# Sequence variants of a minibinder against a Fusarium solute carrier family 40 protein

The target was a solute carrier family 40 protein from Fusarium.

Target sequence: MTSLAQSSKQSGFPPSAPLSPSLVTATKILSIVRIATGGACLFAPQLTCSLHGYYVPAPYALLVRMMGAREAINGALLFTAPDGKESDGGNRNIRRALWVGILADSMDICSVLYGFAMGEVGTSTAGILGTAAAGAITMAALMLRALRPSIGL

Starting binder sequence: HHLGPGEEKAELQKAKIKLAKKVLEINEAANKIVVKAHKKMIADIRAKAKEAGKLDSEEGREAVEEEVKKLDRQLKSLLFLNNLSTGTFVAAIL

This is the structural model for those sequences.
């Protein structure tokens, strides 16, 4: 009978909504995916790219590794963004990380479309990467909608 | 030993700024390393094509330049993505 709803109603004035358990779970899932993807690029850049049909010469692999390291760290930052010690439960940090992810995924979609049009990327690679990026953007947008302030739109 | 709460926040922000500066420095160094390696790879491609006699014909010269052009475009795309990744990473830190 004691519930999270009872605790949230006892929040201070003005009321700040606590993060829902499902939103925290979604944040953790997205962060783990980013860490895994980043790790794959960091530790096996050419293999990871070739599994997606993108062939990177060895001299360029350093750039893929560095982008992978940053992706993994961004995932770790998202993983730790929910924070019960913050007055907003980590809301601002989560929103910021989600917008950064949306921007990156949008640029990825543009890059895949350009590569497909120029014949640099095959149909299956364009479909896989485009679907993954669109899915990530959609999930991030739904999480951002869930994080919007309940007061003063 | 025991820092106050305000001193702890100030030290954390100072560390974030120091980290952001280091990230930018490493990114610039990495870009320079890759550009240098790219130029060496292009020179090797042209040297091998000359040894194989491919530069003796217009068709061979055009094929070599098309390969070089493709690699130039790919490098420019990766440098752009790397710089974008660095910028968004720094923003997330700060």
């Amino acid at each position: 009978m004691t519930s999270l709803a009872q605790s949230s109603k006892q929040s201070g004035f003005p009321p700040s909504a606590p993060l829902s358990p499902s939103l925290v779970t979604a944040t953790k899932i997205l962060s783990i995916v980013r860490i895994a993807t980043g790790g794959a690029c960091l530790f096996a850049p050419q293999l990871t790219c070739s599994l997606h049909g993108y062939y990177v010469p060895a001299p360029y692999a350093l750039l893929v590794r560095m982008m992978g390291a940053r992706e993994a760290i961004n995932g770790a930052l998202l993983f730790t963004a929910p924070d019960g010690k913050e007055s907003d439960g980590g809301n601002r940090n989560i929103r910021r990380a989600l917008w950064v992810g949306i921007l990156a995924d949008s640029m990825d979609i543009c890059s895949v479309l350009y590569g497909f049009a120029m014949g640099e990327v095959g149909t299956s690679t364009a479909g896989i990467l485009g679907t993954a990026a669109a899915g990530a953007i959609t999930m991030a947008a739904l999480m951002l909608r869930a994080l919007r302030p309940s007061i003063g739109l | 030993h025991h820092l106050g709460p305000g001193e702890e926040k100030a030290e954390l922000q100072k560390a974030k700024i120091k980290l952001a500066k280091k990230v930018l420095e490493i990114n610039e160094a990495a870009n320079k390393i890759v550009v240098k390696a790219h130029k060496k790879m292009i020179a090797d491609i042209r040297a091998k094509a000359k040894e194989a006699g491919k530069l003796d014909s217009e068709e061979g010269r055009e094929a070599v330049e098309e390969e070089v052009k493709k690699l130039d475009r790919q490098l420019k795309s990766l440098l752009f993505l790397n710089n974008l990744s660095t910028g968004t990473f720094v923003a997330a830190i700060l």

All structures and effects on binding were predicted computationally, not measured.

Step 1. In silico, the binder edits K70R and S85N together raised affinity for the target. Serine 85, on the binder's second helix, had only grazed target M67 and R70; the longer asparagine rested against M67 and hydrogen-bonded to the arginine. Binder position 70 made no steady contact before or after, so S85N was the likelier contributor, though it was not tested alone. Both edits were carried forward.

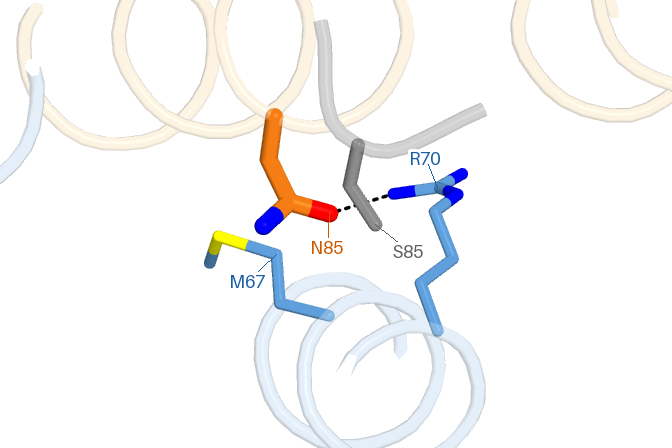
S85N with target M67 and R70, showing the old side chain in gray, the new one in orange and target residues in blue. In every panel, a dashed line is a polar contact in that particular model; the discussion ignores those that don't recur across predictions.

Step 2. Binding was evaluated for L79K, which neither helped nor hurt in the prediction. The second-helix leucine had lain against target L63, which lysine scarcely reached, suggesting that this hydrophobic contact was dispensable. Leucine was retained.

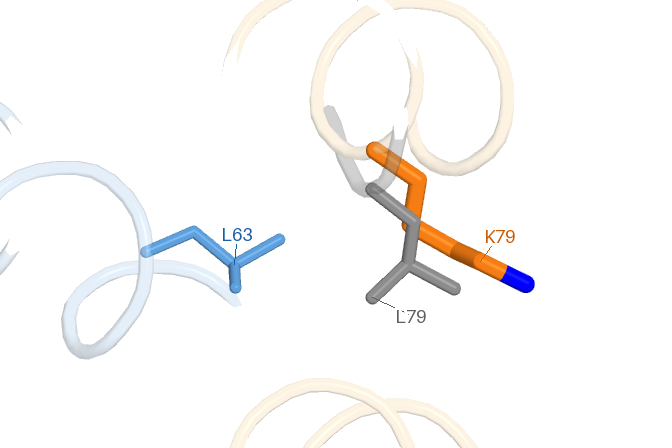
L79K with target L63.

Step 3. Predicted binding strength for L79P was far lower than for the best design so far. Proline contacted target Y60 instead of L63, and hydrogen bonds from binder N27 to target R70 and from the binder's L71 backbone to target Y60 were lost. Since lysine was tolerated here, proline probably acted by distorting the helix. The edit was dropped.

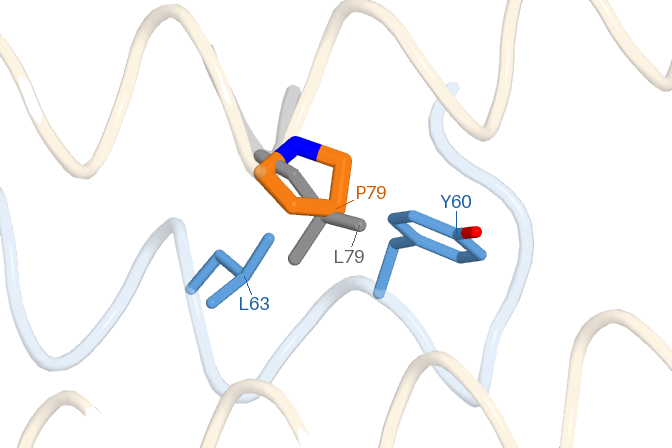
L79P with target Y60 and L63.

Step 4. The pair A30W and T86N was judged neutral for predicted binding. On the first helix, tryptophan met the same target residues as alanine, L62 and M66, while binder I33 lost contact with L62. On the second, asparagine preserved threonine's hydrogen bond to target R70. The larger side chains apparently offered little new, and neither was kept.

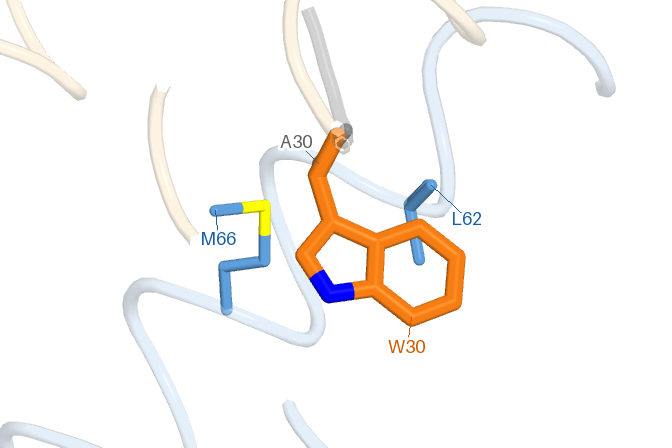
A30W with target L62 and M66.

Step 5. Against the target, the variant with L71I and F89L was predicted to perform worse than the best design so far. Binder position 71 kept its backbone hydrogen bond to target Y60. Farther along the second helix, F89 had spanned target R70, I73 and N74, whereas leucine reached only R70. Losing the broad aromatic ring may explain the decline, although the edits were not separated. Both were discarded.

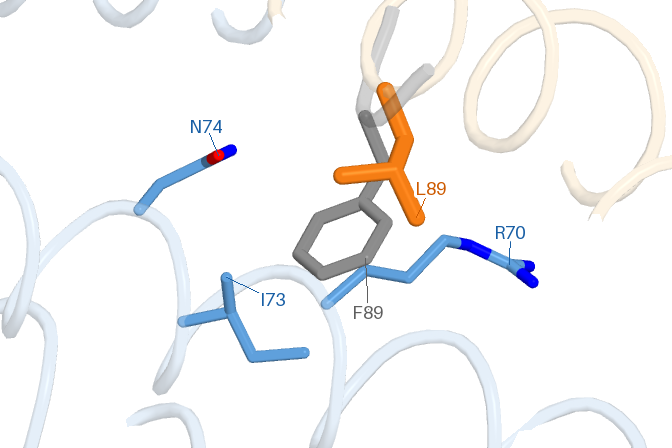
F89L with target R70, I73 and N74.

Step 6. In silico, N82Y with T88A increased affinity. Binder N82 had touched target L63 and hydrogen-bonded to target R70; tyrosine kept that bond and spread across L63, M66, M67 and R70, a largely hydrophobic patch suited to a ring. Alanine 88 retained threonine's contact with target L103 but not M107. Both edits were carried forward, their individual contributions unresolved.

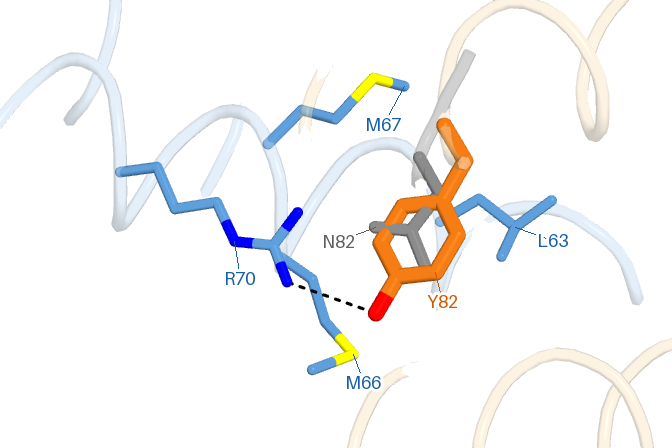
N82Y with target L63, M66, M67 and R70.

Step 7. Binding was modelled for L81A, which helped. The second-helix leucine had contacted target M67 and S111, while alanine touched only M67. The contacts did not explain the gain, though a smaller side chain may have let the helix sit more comfortably. The edit was adopted.

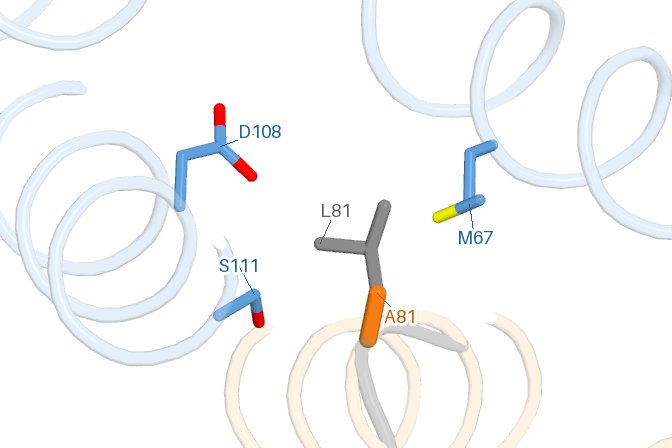
L81A with target M67, D108 and S111.

Step 8. Computed binding strength for I26M appeared level with the best design so far. On the first helix, isoleucine had only brushed target M66, and the longer, flexible methionine settled against it. This added contact brought no evident benefit, and isoleucine stayed.

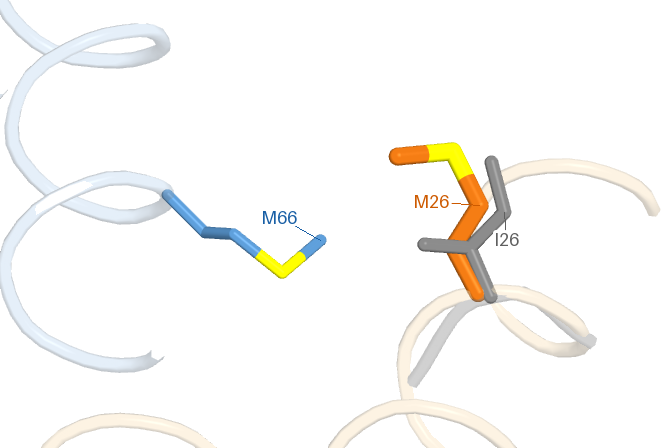
I26M with target M66.

Step 9. Y82N with L84G was rated neutral for predicted binding. Asparagine gave up the ring's packing against target M66 and R70 but hydrogen-bonded to that arginine, and glycine nearly lost leucine's contact with target M107. Binder A30 gained contacts with target L62 and M66, possibly compensating. Tyrosine 82 thus seemed replaceable in this setting, but neither edit was kept.

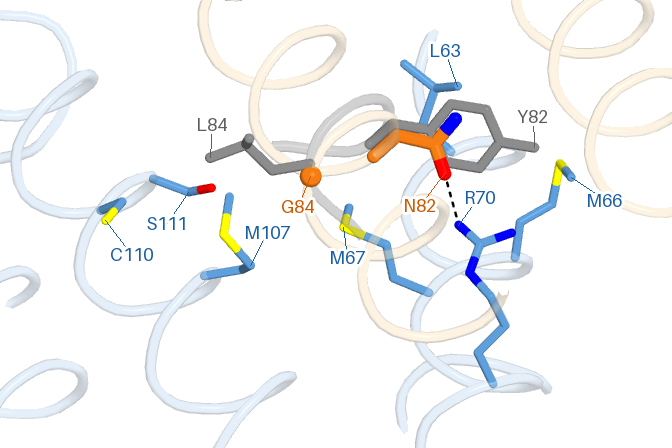
Y82N and L84G with target residues including L63, M66, M67, R70 and M107.

Step 10. The variant with A30I and L78I was predicted to perform on par with the best design so far. Isoleucine 30 engaged target L62 more fully than alanine had, while binder I33 lost that contact. Isoleucine 78 stayed against target Y60 but exchanged Y54 for L63. These hydrophobic trades may have cancelled out, and the pair was set aside.

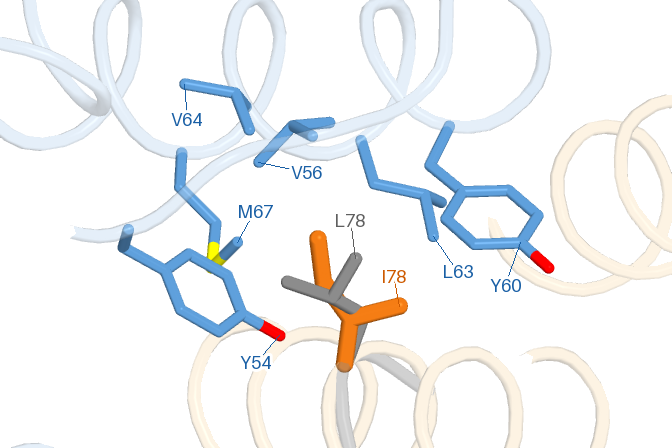
L78I with target residues including Y54, Y60 and L63.

Step 11. In silico, L78F with F80R lowered affinity sharply. Phenylalanine 78 added target V56, L63 and V64 to leucine's contacts. Arginine 80 kept target Y114, lost S111 and formed a salt bridge with E120. Nearby, binder R73 and K76 lost contact with target M118, and binder Q74 with target E120, suggesting that the new side chains were accommodated at their neighbours' expense. Both were rejected.

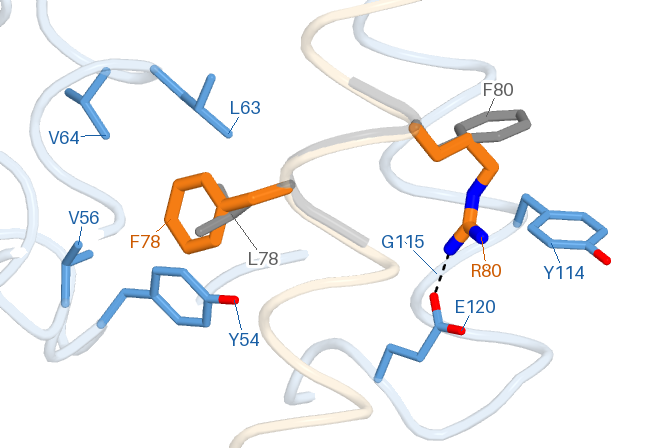
L78F and F80R with target residues including Y54, V56, L63, V64, Y114 and E120.

Step 12. Binding was computed for T86E with A88L, which together hurt it. Glutamate replaced threonine's hydrogen bond to target R70 with a salt bridge, and leucine extended beyond target L103 to A104 and M107. However, binder Y82 and N85 both lost their interactions with target R70. Either larger side chain could have disturbed that arrangement, and neither was retained.

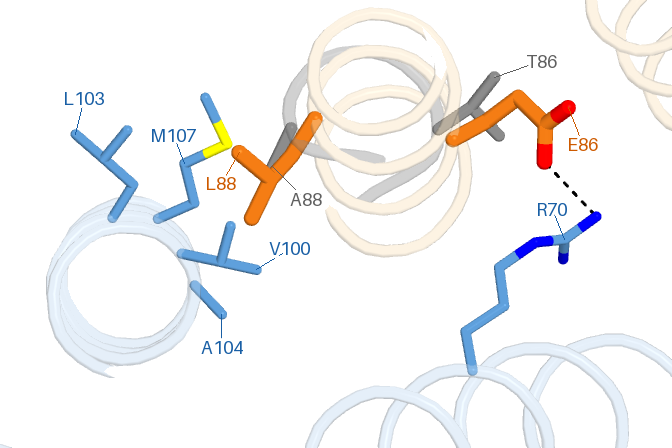
T86E and A88L with target R70, V100, L103, A104 and M107.

Step 13. Predicted binding strength for Y82M with T86Y was lower than for the best design so far. Methionine 82 held target L63 and M66 but lost M67 and R70. Tyrosine 86 lay against target M66 and R70, hydrogen-bonding to the M66 backbone instead of the arginine. Weaker engagement of target M67 and R70 was a plausible cause, and the pair was dropped.

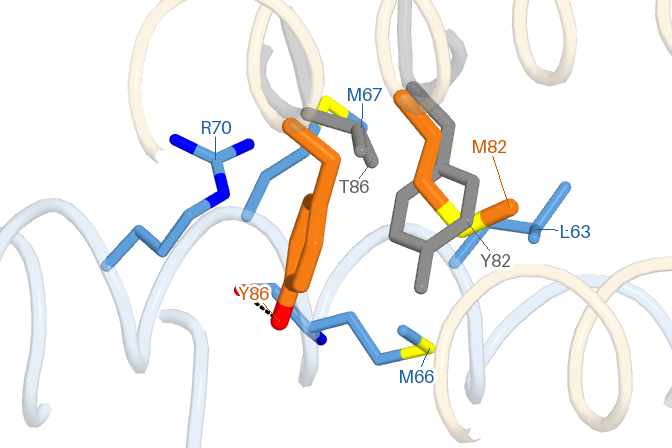
Y82M and T86Y with target L63, M66, M67 and R70.

Step 14. F80L was judged neutral for modelled binding. Phenylalanine had contacted target S111 and Y114, and leucine kept only Y114. An aromatic ring therefore seemed unnecessary at this second-helix position, although phenylalanine remained in the design.

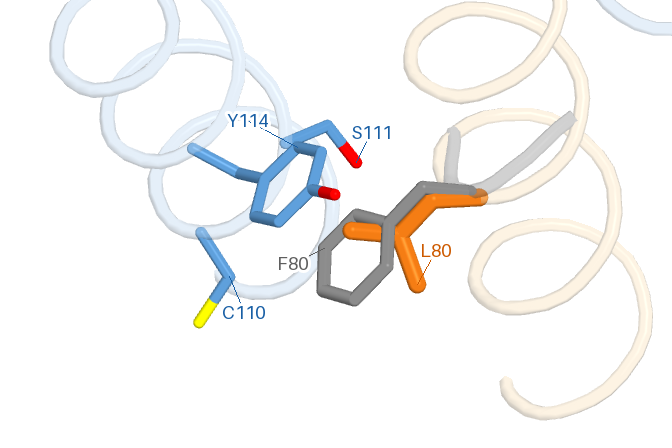
F80L with target C110, S111 and Y114.

Step 15. Against the target, the R73L variant was expected to match the best design so far. Both side chains leaned on target M118, so leucine could probably stand in for the aliphatic part of arginine. Binder S77 gained a hydrogen bond to target E120 without net benefit. The edit was not adopted.

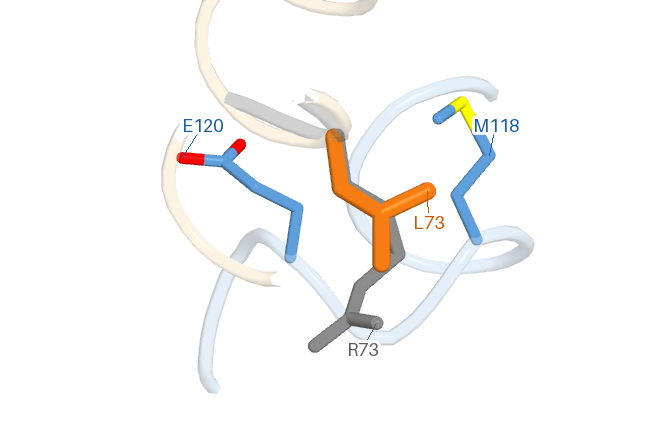
R73L with target M118 and E120.

Step 16. In silico, L78I with Y82F left affinity essentially unchanged. Isoleucine again exchanged target Y54 for L63. Phenylalanine covered target L63, M66, M67 and R70 as tyrosine had, suggesting that the hydroxyl contributed little. Neither edit was carried forward.

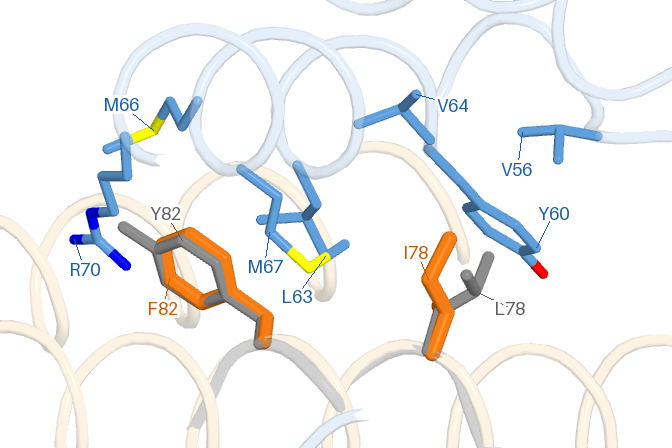
L78I and Y82F with target residues including Y60, L63, M66, M67 and R70.

Step 17. V34Y with K76L was rated a large setback for predicted binding. On the first helix, V34 had nestled among target Y60, L62 and L63; tyrosine hydrogen-bonded to the L63 backbone but lost Y60. Binder A37 also parted from target P59, and binder L71 lost its backbone hydrogen bond to Y60. Leucine 76 preserved lysine's contact with target M118, making crowding at position 34 the likelier, though unproven, cause. Both edits were discarded.

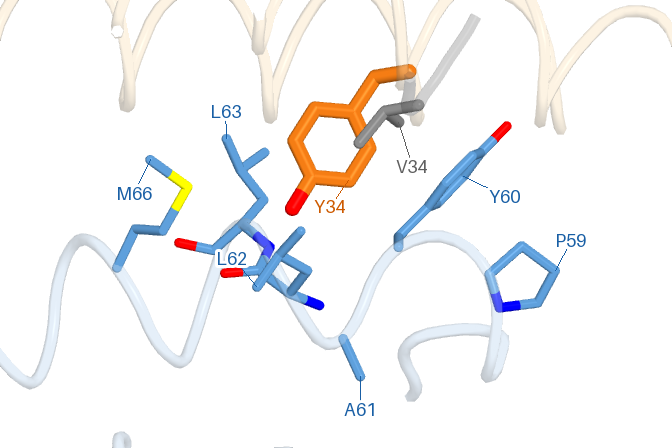
V34Y with target residues including P59, Y60, L62 and L63.

The best design overall came from step 7 and carried K70R, L81A, N82Y, S85N and T88A. It was predicted to bind far better than the starting design, with a confidently modelled interface.

Final binder sequence: HHLGPGEEKAELQKAKIKLAKKVLEINEAANKIVVKAHKKMIADIRAKAKEAGKLDSEEGREAVEEEVKRLDRQLKSLLFAYNLNTGAFVAAIL

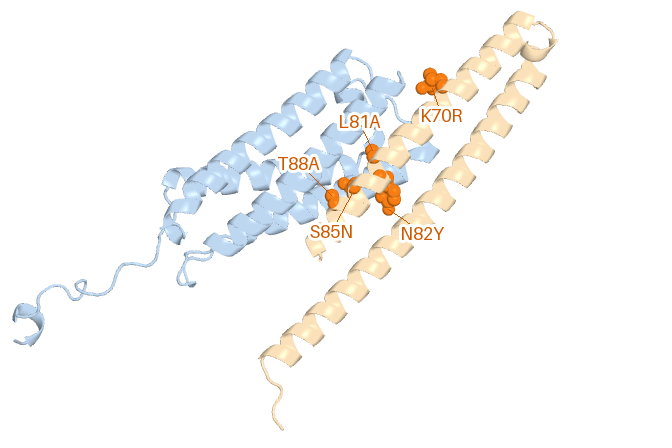
The final complex, with the target in pale blue, the binder in pale orange and side chains that differ from the start as orange spheres.

The predictions favored two binder helices covering a mostly hydrophobic surface, with polar contacts to target Y60 and R70. Binder V34, H38, M41, L71, Q74, L75 and L78 surrounded target Y60. Compact aliphatic side chains suited binder positions 34 and 78, with leucine or isoleucine accepted at 78. Around target R70, the favored binder had small, neutral hydrogen-bonding residues at 85 and 86, phenylalanine at 89 and an aromatic ring at 82, although asparagine at 82 was tolerated in one pairing. Alanine was preferred to leucine at 81, the only gain isolated to a single edit, and also fitted at 88. In the final model, the binder's own R70 formed a salt bridge with target E120, while binder positions 26, 30, 73 and 80 had accepted other hydrophobic residues without gain.

The predictions disfavored proline at binder position 79 and, on the evidence of paired edits only, aromatic bulk at 34, 78 or 86, arginine at 80, methionine at 82, glutamate at 86 and leucine at 88 or 89. Overall, they favored preserving the fit around target Y60 and R70 over simply adding contacts or salt bridges.